The target was a ferredoxin from Pseudomonadota, with this sequence: MTTLTPESAQTTMTTMTVMPSGKSYEVATGTTLLKALQSVGEPIKSKCGGEAKCEACHVFVTSGRKTLSKIRPAENEKLDGMVGISSNSRLACQAVLGTEPITVELIA

The starting antibody Fv, numbered sequentially along each chain, was: VH: QVQLVQSGAEVKKPGASVKVSCKASGYTFTGHDMNWVRQAPGQGLEWMGDIDPRIGYAQYDKKFQGRVTMTRDTSISTAYMELSRLRSDDTAVYYCAREYFEDDMPVGMDVWGQGTTVTVSS VL: DIQMTQSPSFLSASVGDRVTITCRASQGISKALAWYQQKPEKAPKRLIYAASNLASGVPSRFSGSGSGTEFTLTISSLQPEDFATYYCQQSYTNTLTFGQGTKLEIK

Folding the sequences together gives this model.
Amino acid sequence: MTTLTPESAQTTMTTMTVMPSGKSYEVATGTTLLKALQSVGEPIKSKCGGEAKCEACHVFVTSGRKTLSKIRPAENEKLDGMVGISSNSRLACQAVLGTEPITVELIA
Amino acid sequence: QVQLVQSGAEVKKPGASVKVSCKASGYTFTGHDMNWVRQAPGQGLEWMGDIDPRIGYAQYDKKFQGRVTMTRDTSISTAYMELSRLRSDDTAVYYCAREYFEDDMPVGMDVWGQGTTVTVSS
Amino acid sequence: DIQMTQSPSFLSASVGDRVTITCRASQGISKALAWYQQKPEKAPKRLIYAASNLASGVPSRFSGSGSGTEFTLTISSLQPEDFATYYCQQSYTNTLTFGQGTKLEIK
């Protein structure tokens, strides 16, 4: 039995499943989806430095989308102007991981 | 009744740190973002950052990046803002403010704490 | 970051006057704008959200309009309790910003 000192800021982990690779990863909650994908070596790009100004980090969140941070108008408007979006679309640089598992589909 | 109650006034020396608390009541603490806004004497409102209390993720204005830490304790519905390496120009009133989301759209900071005066004097 | 510029910075007016304060965004923010009133030594109070919606409990003499980069707050008939400082604030991006404020004083 491990007694932890007052680490009330203890990092909570969640499961991120990535398609098409089919791999699952344990990633920290509170990180952006972009950083999580980069940290595990999945092929995700960002042209604008994560400022929601480009479409390079566009992904589909096919499971667990509501656990992610809320979409602000800038992200929503950027998505609305893009080709190939769906109701599951997010810009990975703007989406912050919550406590429940997610499935993310990368765009080839 | 939705209410944010902040900790009391602080007087600090340059180089010290200050940690201000903001206790929420009357709503689901984890359902809304908590913002920190400061106001120097005679000056305007300055957004410092926010925290999503559900997941503990904080974002900071780049002016404060590296000196500010925002945290929360969901068991007592309390948010915290800590500012380190204080300077005399950090003298200000520090507010917490809840940002309300209506139908997944932000509608501004609808509830504010009473403010905490932090004085940094040499 | 999106810069918010208010005009004028100071305004002197009489009770009963119609007052208009403008706020300009450095880029388009759609209708993601709120207006706040702040009296001396008090926390700000939200007046308007989403550019034009009146917050609960706010008198109908306050109104907001605008979209994109240009926004206005109008007080149709100024009352003694309206002498305060007014701020606009954008919520379009994750980095929120306030205008510099407009101080409304008694003439």

Every structure and binding outcome described here was computed rather than measured.

For the binder carrying light Y92I, the predicted association with the target was strongly disfavored relative to the starting design. In CDR-L3, the tyrosine had rested against the helical target residues P73, A74 and E77, hydrogen-bonding to E77 and, backbone to backbone, to A74. With isoleucine, no reliable pose emerged. A short, branched side chain presumably could not replace both the broad ring and its hydroxyl.

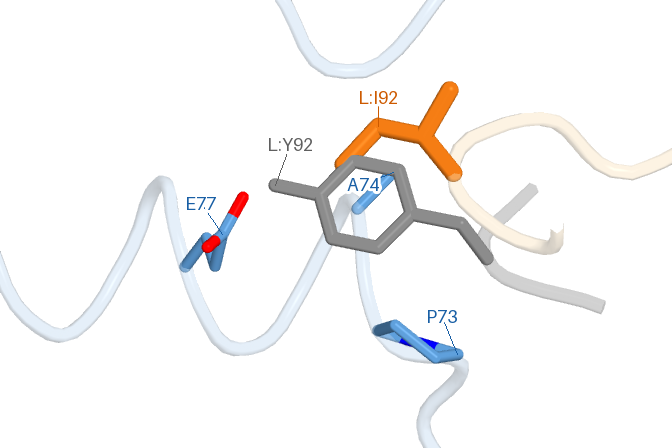
Light Y92I beside target P73, A74 and E77, with the old side chain gray, the new one orange and target residues blue. Here and below, any dashes link polar atoms that lie close in one sampled model; the text goes by what most predictions agree on, which may be fewer bonds.

The heavy R54E variant was predicted to bind about as well as the starting design, which remained the current lead. The CDR-H2 arginine had hydrogen-bonded to the backbone of target T67, whereas glutamate found no lasting partner and the pose moved. Tolerance of a charge reversal suggested that this bond contributed little.

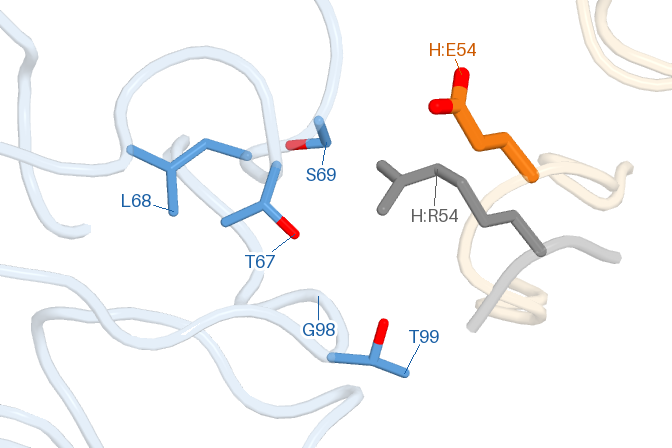
Heavy R54E near target T67, L68, S69 and G98.

In the light Y92N mutant, modelled binding was diminished. Asparagine can form hydrogen bonds, but it lacks the reach and flat surface that tyrosine had offered target P73, A74 and E77, and the complex could not be placed with confidence. Polarity alone was apparently not enough.

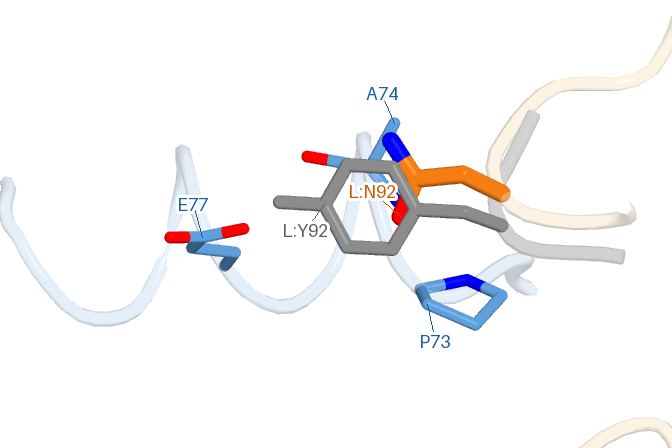
Light Y92N with target P73, A74 and E77.

Heavy E99L + light T93K seemed to lower the predicted affinity. Leucine gave up the salt bridge from CDR-H3 to target R72, while the lysine, replacing a threonine that had only grazed target R72 and A74, brought a like charge near target K53. In the shifted pose, heavy D33 and D50 paired with R72 and heavy R54 bonded to the target L68 backbone, but light S91 lost its hydrogen bond to R72 and light N94 its packing there. Either charge change could have been responsible.

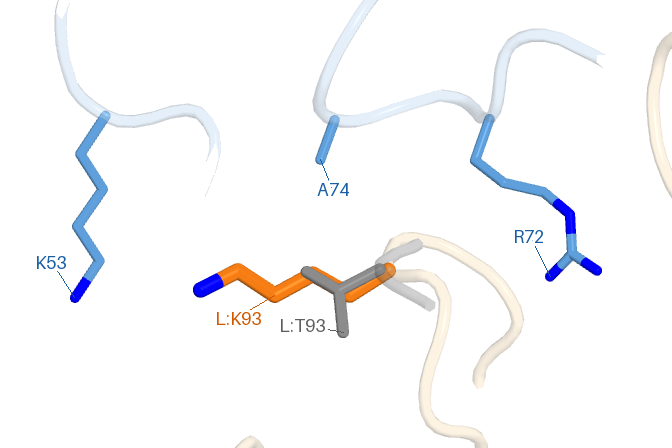
Light T93K with target K53, R72 and A74.

With heavy R54S + heavy Y57T, the computed association was on par with the current lead. Heavy Y57, in CDR-H2, had lain against target loop residues G30 and V96. After a shift in pose, the threonine sat against target G98 and supplied the hydrogen bond to the target T67 backbone that the serine did not make, while light N94 stopped packing against target R72. The new contacts may have offset the lost ones, but the pair was not kept.

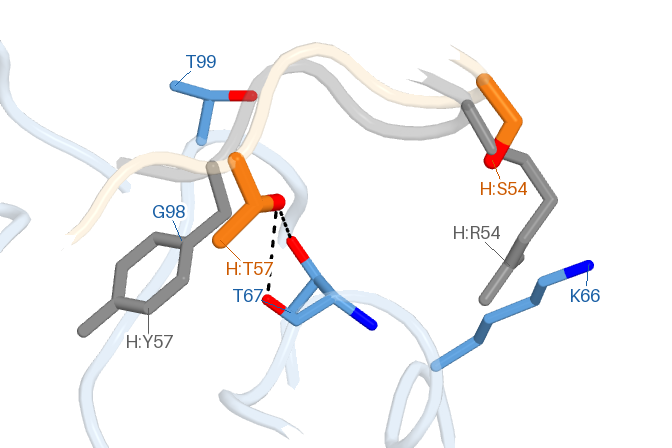
Heavy R54S + heavy Y57T near target K66, T67 and G98, with the old binder laid onto the new pose.

The heavy R54K variant was expected to bind about equally well, and the current lead stood. Lysine kept the positive charge and bonded to the backbone of target K66 instead of T67. The pose moved, and light N94 again lost its packing against target R72. The exact backbone partner appeared to matter little.

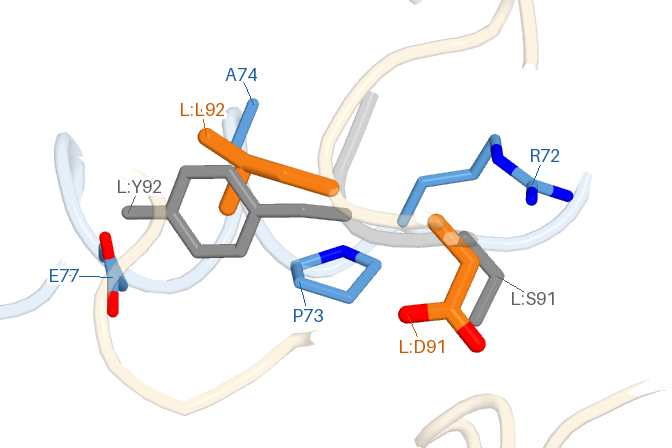
Heavy R54K alongside target K66, T67, L68 and S69.

In the light S91D + light Y92L mutant, predicted binding was sharply diminished. Light S91 had used its backbone to hydrogen-bond to target R72, next to the tyrosine's contacts with target P73, A74 and E77. No dependable pose remained. Losing the ring was a plausible cause, given the earlier single replacements, though the aspartate could have added to the cost.

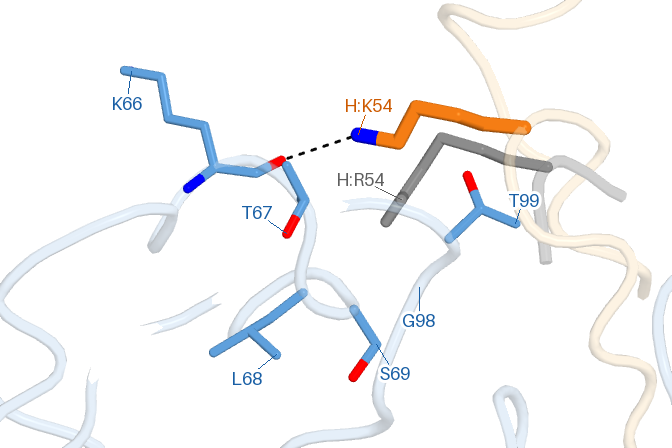
Light S91D + light Y92L with target R72, P73, A74 and E77.

Heavy D33N + light T93D appeared to enhance the modelled affinity, and this design became the current lead. Before and after, heavy position 33 in CDR-H1 only brushed target R72, and light position 93 only brushed target R72 and A74. Light N94 even lost its packing against R72, so the contacts did not explain the gain. Moving a negative charge from the heavy chain to the light may have suited the nearby basic residues, but neither replacement was tried alone.

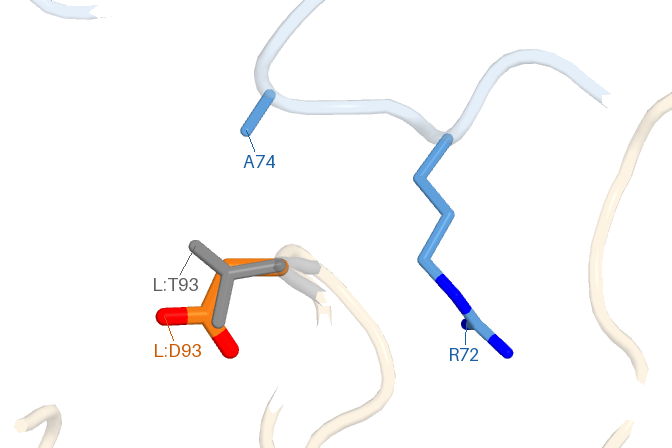
Light T93D beside target R72 and A74.

For the binder carrying heavy G31A, the predicted association matched that of the current lead. The CDR-H1 glycine had scarcely reached target K70, whereas alanine hydrogen-bonded to it through its own backbone. The added bond brought no clear benefit, and glycine stayed.

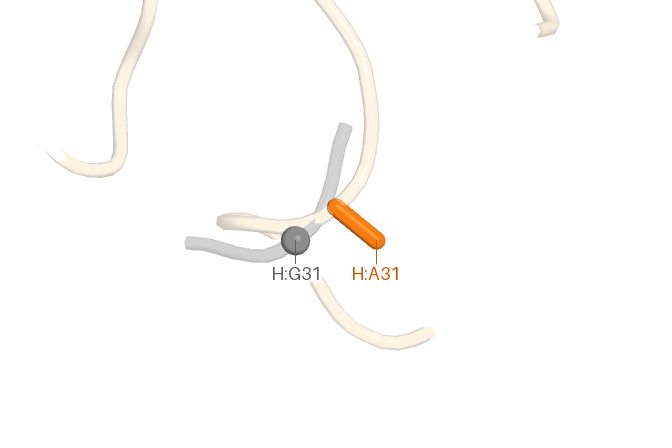
Heavy G31A, with no target residue close enough to be drawn.

The heavy E99D + light D93F variant was computed to bind less well. The shorter aspartate still formed a salt bridge with target R72, and phenylalanine turned a glancing contact into packing against target A74. The contacts therefore gave no obvious reason for the decline. A less favorable bridge geometry or the loss of the light-chain charge might have outweighed the extra packing.

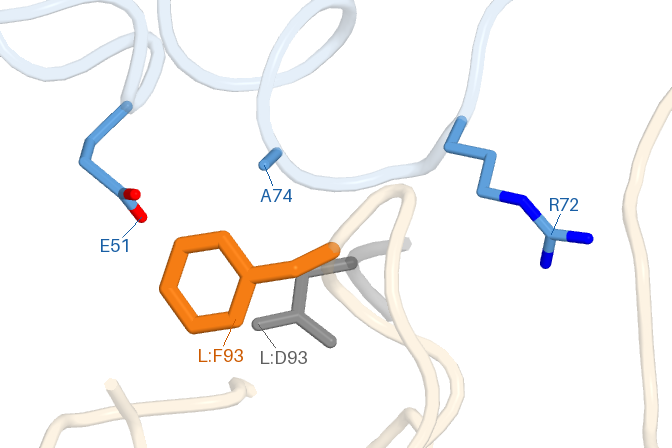
Light D93F with target E51, R72 and A74.

In the heavy E99W + light Y92F mutant, modelled binding fell steeply, and no convincing pose was found. Tryptophan put a bulky neutral ring where glutamate had paired with target R72, and phenylalanine removed the hydroxyl that probably bonded to target E77. With both changed together, it remained unclear whether phenylalanine alone would have been tolerated.

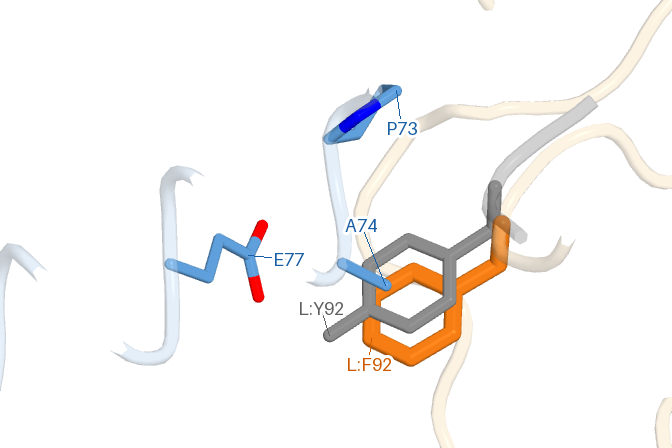
Light Y92F near target P73, A74 and E77, with the variant laid onto the earlier design's pose.

Heavy Y57L + heavy D104N seemed to weaken the predicted affinity. Leucine lay against target S69, V96 and L97, where tyrosine had spanned G30 and V96. As the pose moved, heavy R54 switched from the backbone of target T67 to that of K66, and heavy I55 came away from target V96. Heavy position 104, in CDR-H3, made only marginal contact with target I71 in either form.

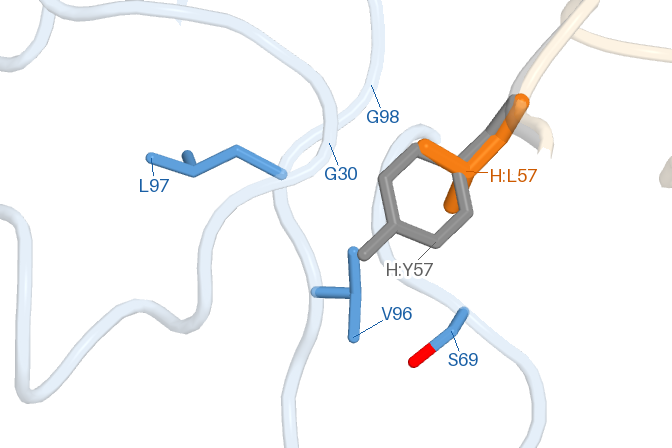
Heavy Y57L among target G30, S69, V96 and L97, with the old binder laid onto the new pose.

With heavy Y57L alone, the computed association was also disfavored relative to the current lead. Leucine held on to target V96 but no longer reached G30. This replacement was thus costly by itself, perhaps because it gave up part of the ring's footprint without a compensating hydrogen bond like the one threonine had found.

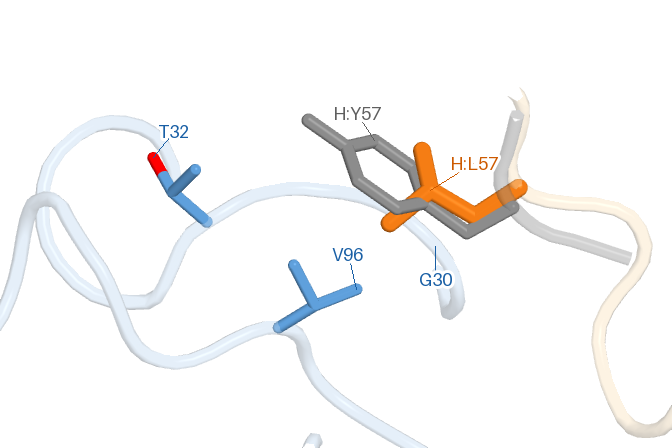
Heavy Y57L with target G30, T32 and V96.

The heavy G56N variant was predicted to bind better and became the current lead. Neither glycine nor asparagine made a persistent contact with the target, so direct interactions could not account for this. Asparagine is less flexible than glycine yet tolerates many of the same turn geometries, and it may have steadied CDR-H2 between the contacting residues heavy I55 and Y57.

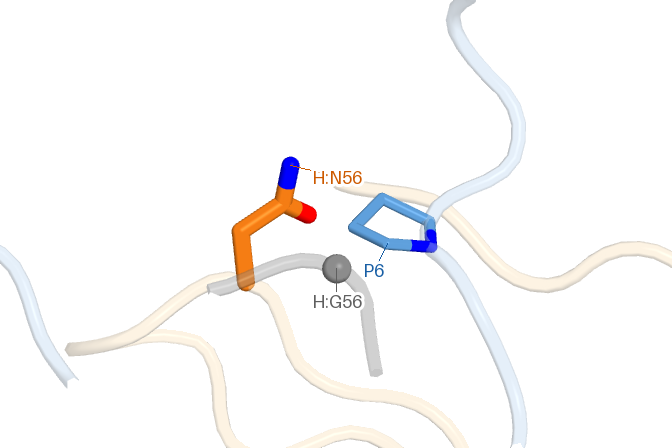
Heavy G56N with target P6.

In the heavy N33I + heavy E99Y mutant, predicted binding was greatly diminished. The asparagine had skimmed target K70 and R72, and the glutamate had formed the salt bridge to R72. Both new side chains merely grazed that arginine, and light S91 lost its backbone hydrogen bond to it. Depriving R72 of these polar partners was a likely cause, although the two replacements were not separated.

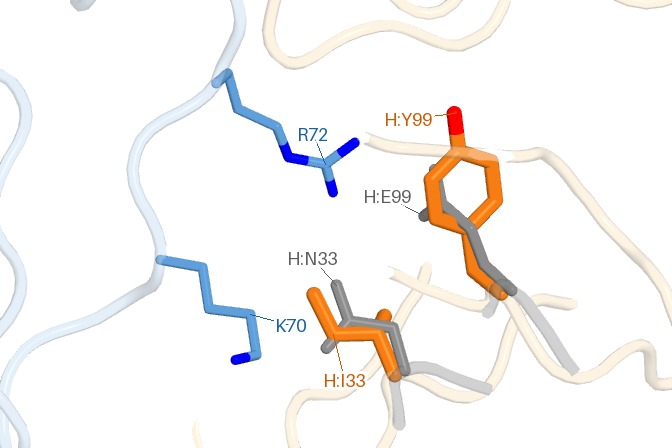
Heavy N33I + heavy E99Y beside target K70 and R72.

Heavy D52S + heavy Y57W appeared to reduce the computed affinity. In the current lead, heavy D52 of CDR-H2 formed a salt bridge with target K70, whereas serine had no stable contact. Tryptophan covered target G30 and V96 as tyrosine had. The pose shifted, and light N94 traded a hydrogen bond to target Q94 for one to R72. The lost charge pair offered one explanation, and the bulkier ring another.

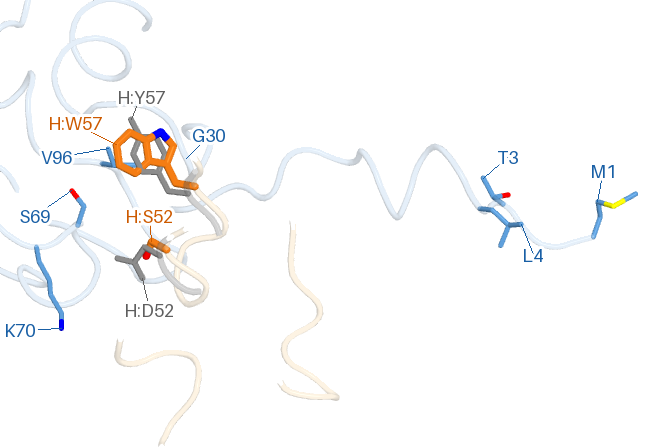
Heavy D52S + heavy Y57W with target residues including G30, S69, K70 and V96.

For the binder carrying heavy I55L + heavy F101W, the predicted association was favored over the current lead, and both replacements were kept. Leucine retained the isoleucine's contacts with target S69 and V96 but let go of G98. In CDR-H3, phenylalanine had rested only against target K70, while tryptophan extended across K70, I71 and R72. A broad indole suits the long aliphatic stems of lysine and arginine, which could explain the gain, but the leucine may also have contributed.

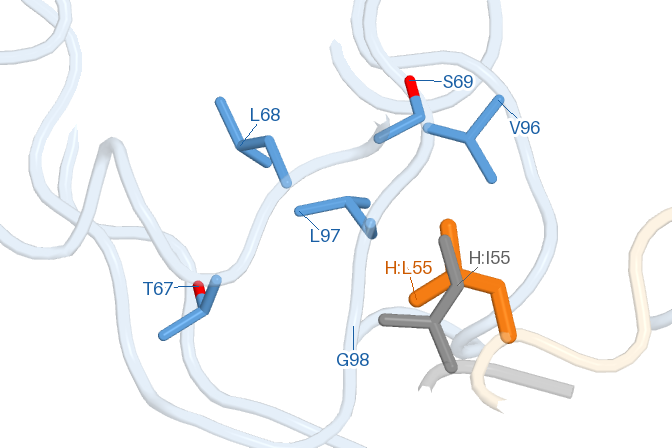
Heavy I55L with target residues including S69, V96 and G98.

The heavy R54Y + heavy Y57P variant was expected to bind less well than the current lead. Tyrosine leaned on target K66 in place of the arginine's hydrogen bonds to the T67 and L68 backbone, and proline met target S69, V96 and G98 but not G30. In the altered pose, heavy L55 moved from target S69 and V96 to T67, while heavy D50 and D52 gained salt bridges to target R72 and K70, respectively. Proline's backbone constraint may have reshaped CDR-H2 at a cost those bridges could not repay, though its effect was not isolated.

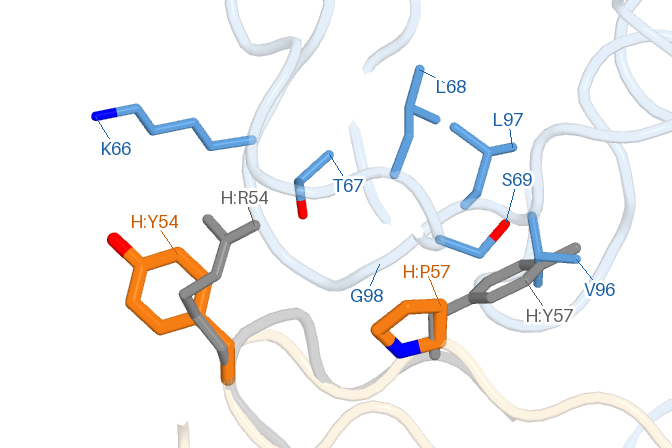
Heavy R54Y + heavy Y57P near target K66, T67, S69 and V96, with the old binder laid onto the new pose.

The best design overall carried heavy D33N + heavy I55L + heavy G56N + heavy F101W + light T93D. It was predicted to bind far better than the start, with moderate confidence in the modelled interface. Its sequence was: VH: QVQLVQSGAEVKKPGASVKVSCKASGYTFTGHNMNWVRQAPGQGLEWMGDIDPRLNYAQYDKKFQGRVTMTRDTSISTAYMELSRLRSDDTAVYYCAREYWEDDMPVGMDVWGQGTTVTVSS VL: DIQMTQSPSFLSASVGDRVTITCRASQGISKALAWYQQKPEKAPKRLIYAASNLASGVPSRFSGSGSGTEFTLTISSLQPEDFATYYCQQSYDNTLTFGQGTKLEIK

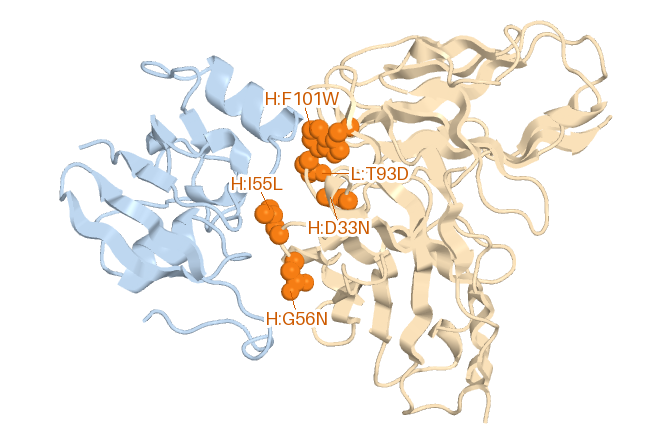
The whole final complex, with the target pale blue, the binder pale orange and the side chains that differ from the start as orange spheres.

Taken together, the predictions favored a binder built around target R72 and the helix just after it. That arginine took a salt bridge from heavy E99 and hydrogen bonds from the light S91 backbone and light N94, which also bonded to target Q94. Every design that replaced the glutamate fared worse, even with aspartate, though each carried a second replacement. Against target P73, A74 and E77, the preference was for tyrosine at light 92, supplying both a ring and a hydroxyl, while the compact heavy P106 and light A32 also rested against P73.

On the target's loops, the favored combination was a broad aromatic at heavy 101 over K70 to R72, an aliphatic side chain at heavy 55 against S69 and V96, and tyrosine at heavy 57 across G30 and V96. Heavy 54 accepted polar residues of either charge. Positions with little or no contact mattered too: the predictions preferred asparagine at heavy 56, and asparagine at heavy 33 together with aspartate at light 93. They argued against non-aromatic residues at light 92 and leucine at heavy 57. Less certainly, because these came only in pairs, they disfavored losing the acid at heavy 99 or 52, proline or tryptophan at heavy 57, and lysine or phenylalanine at light 93.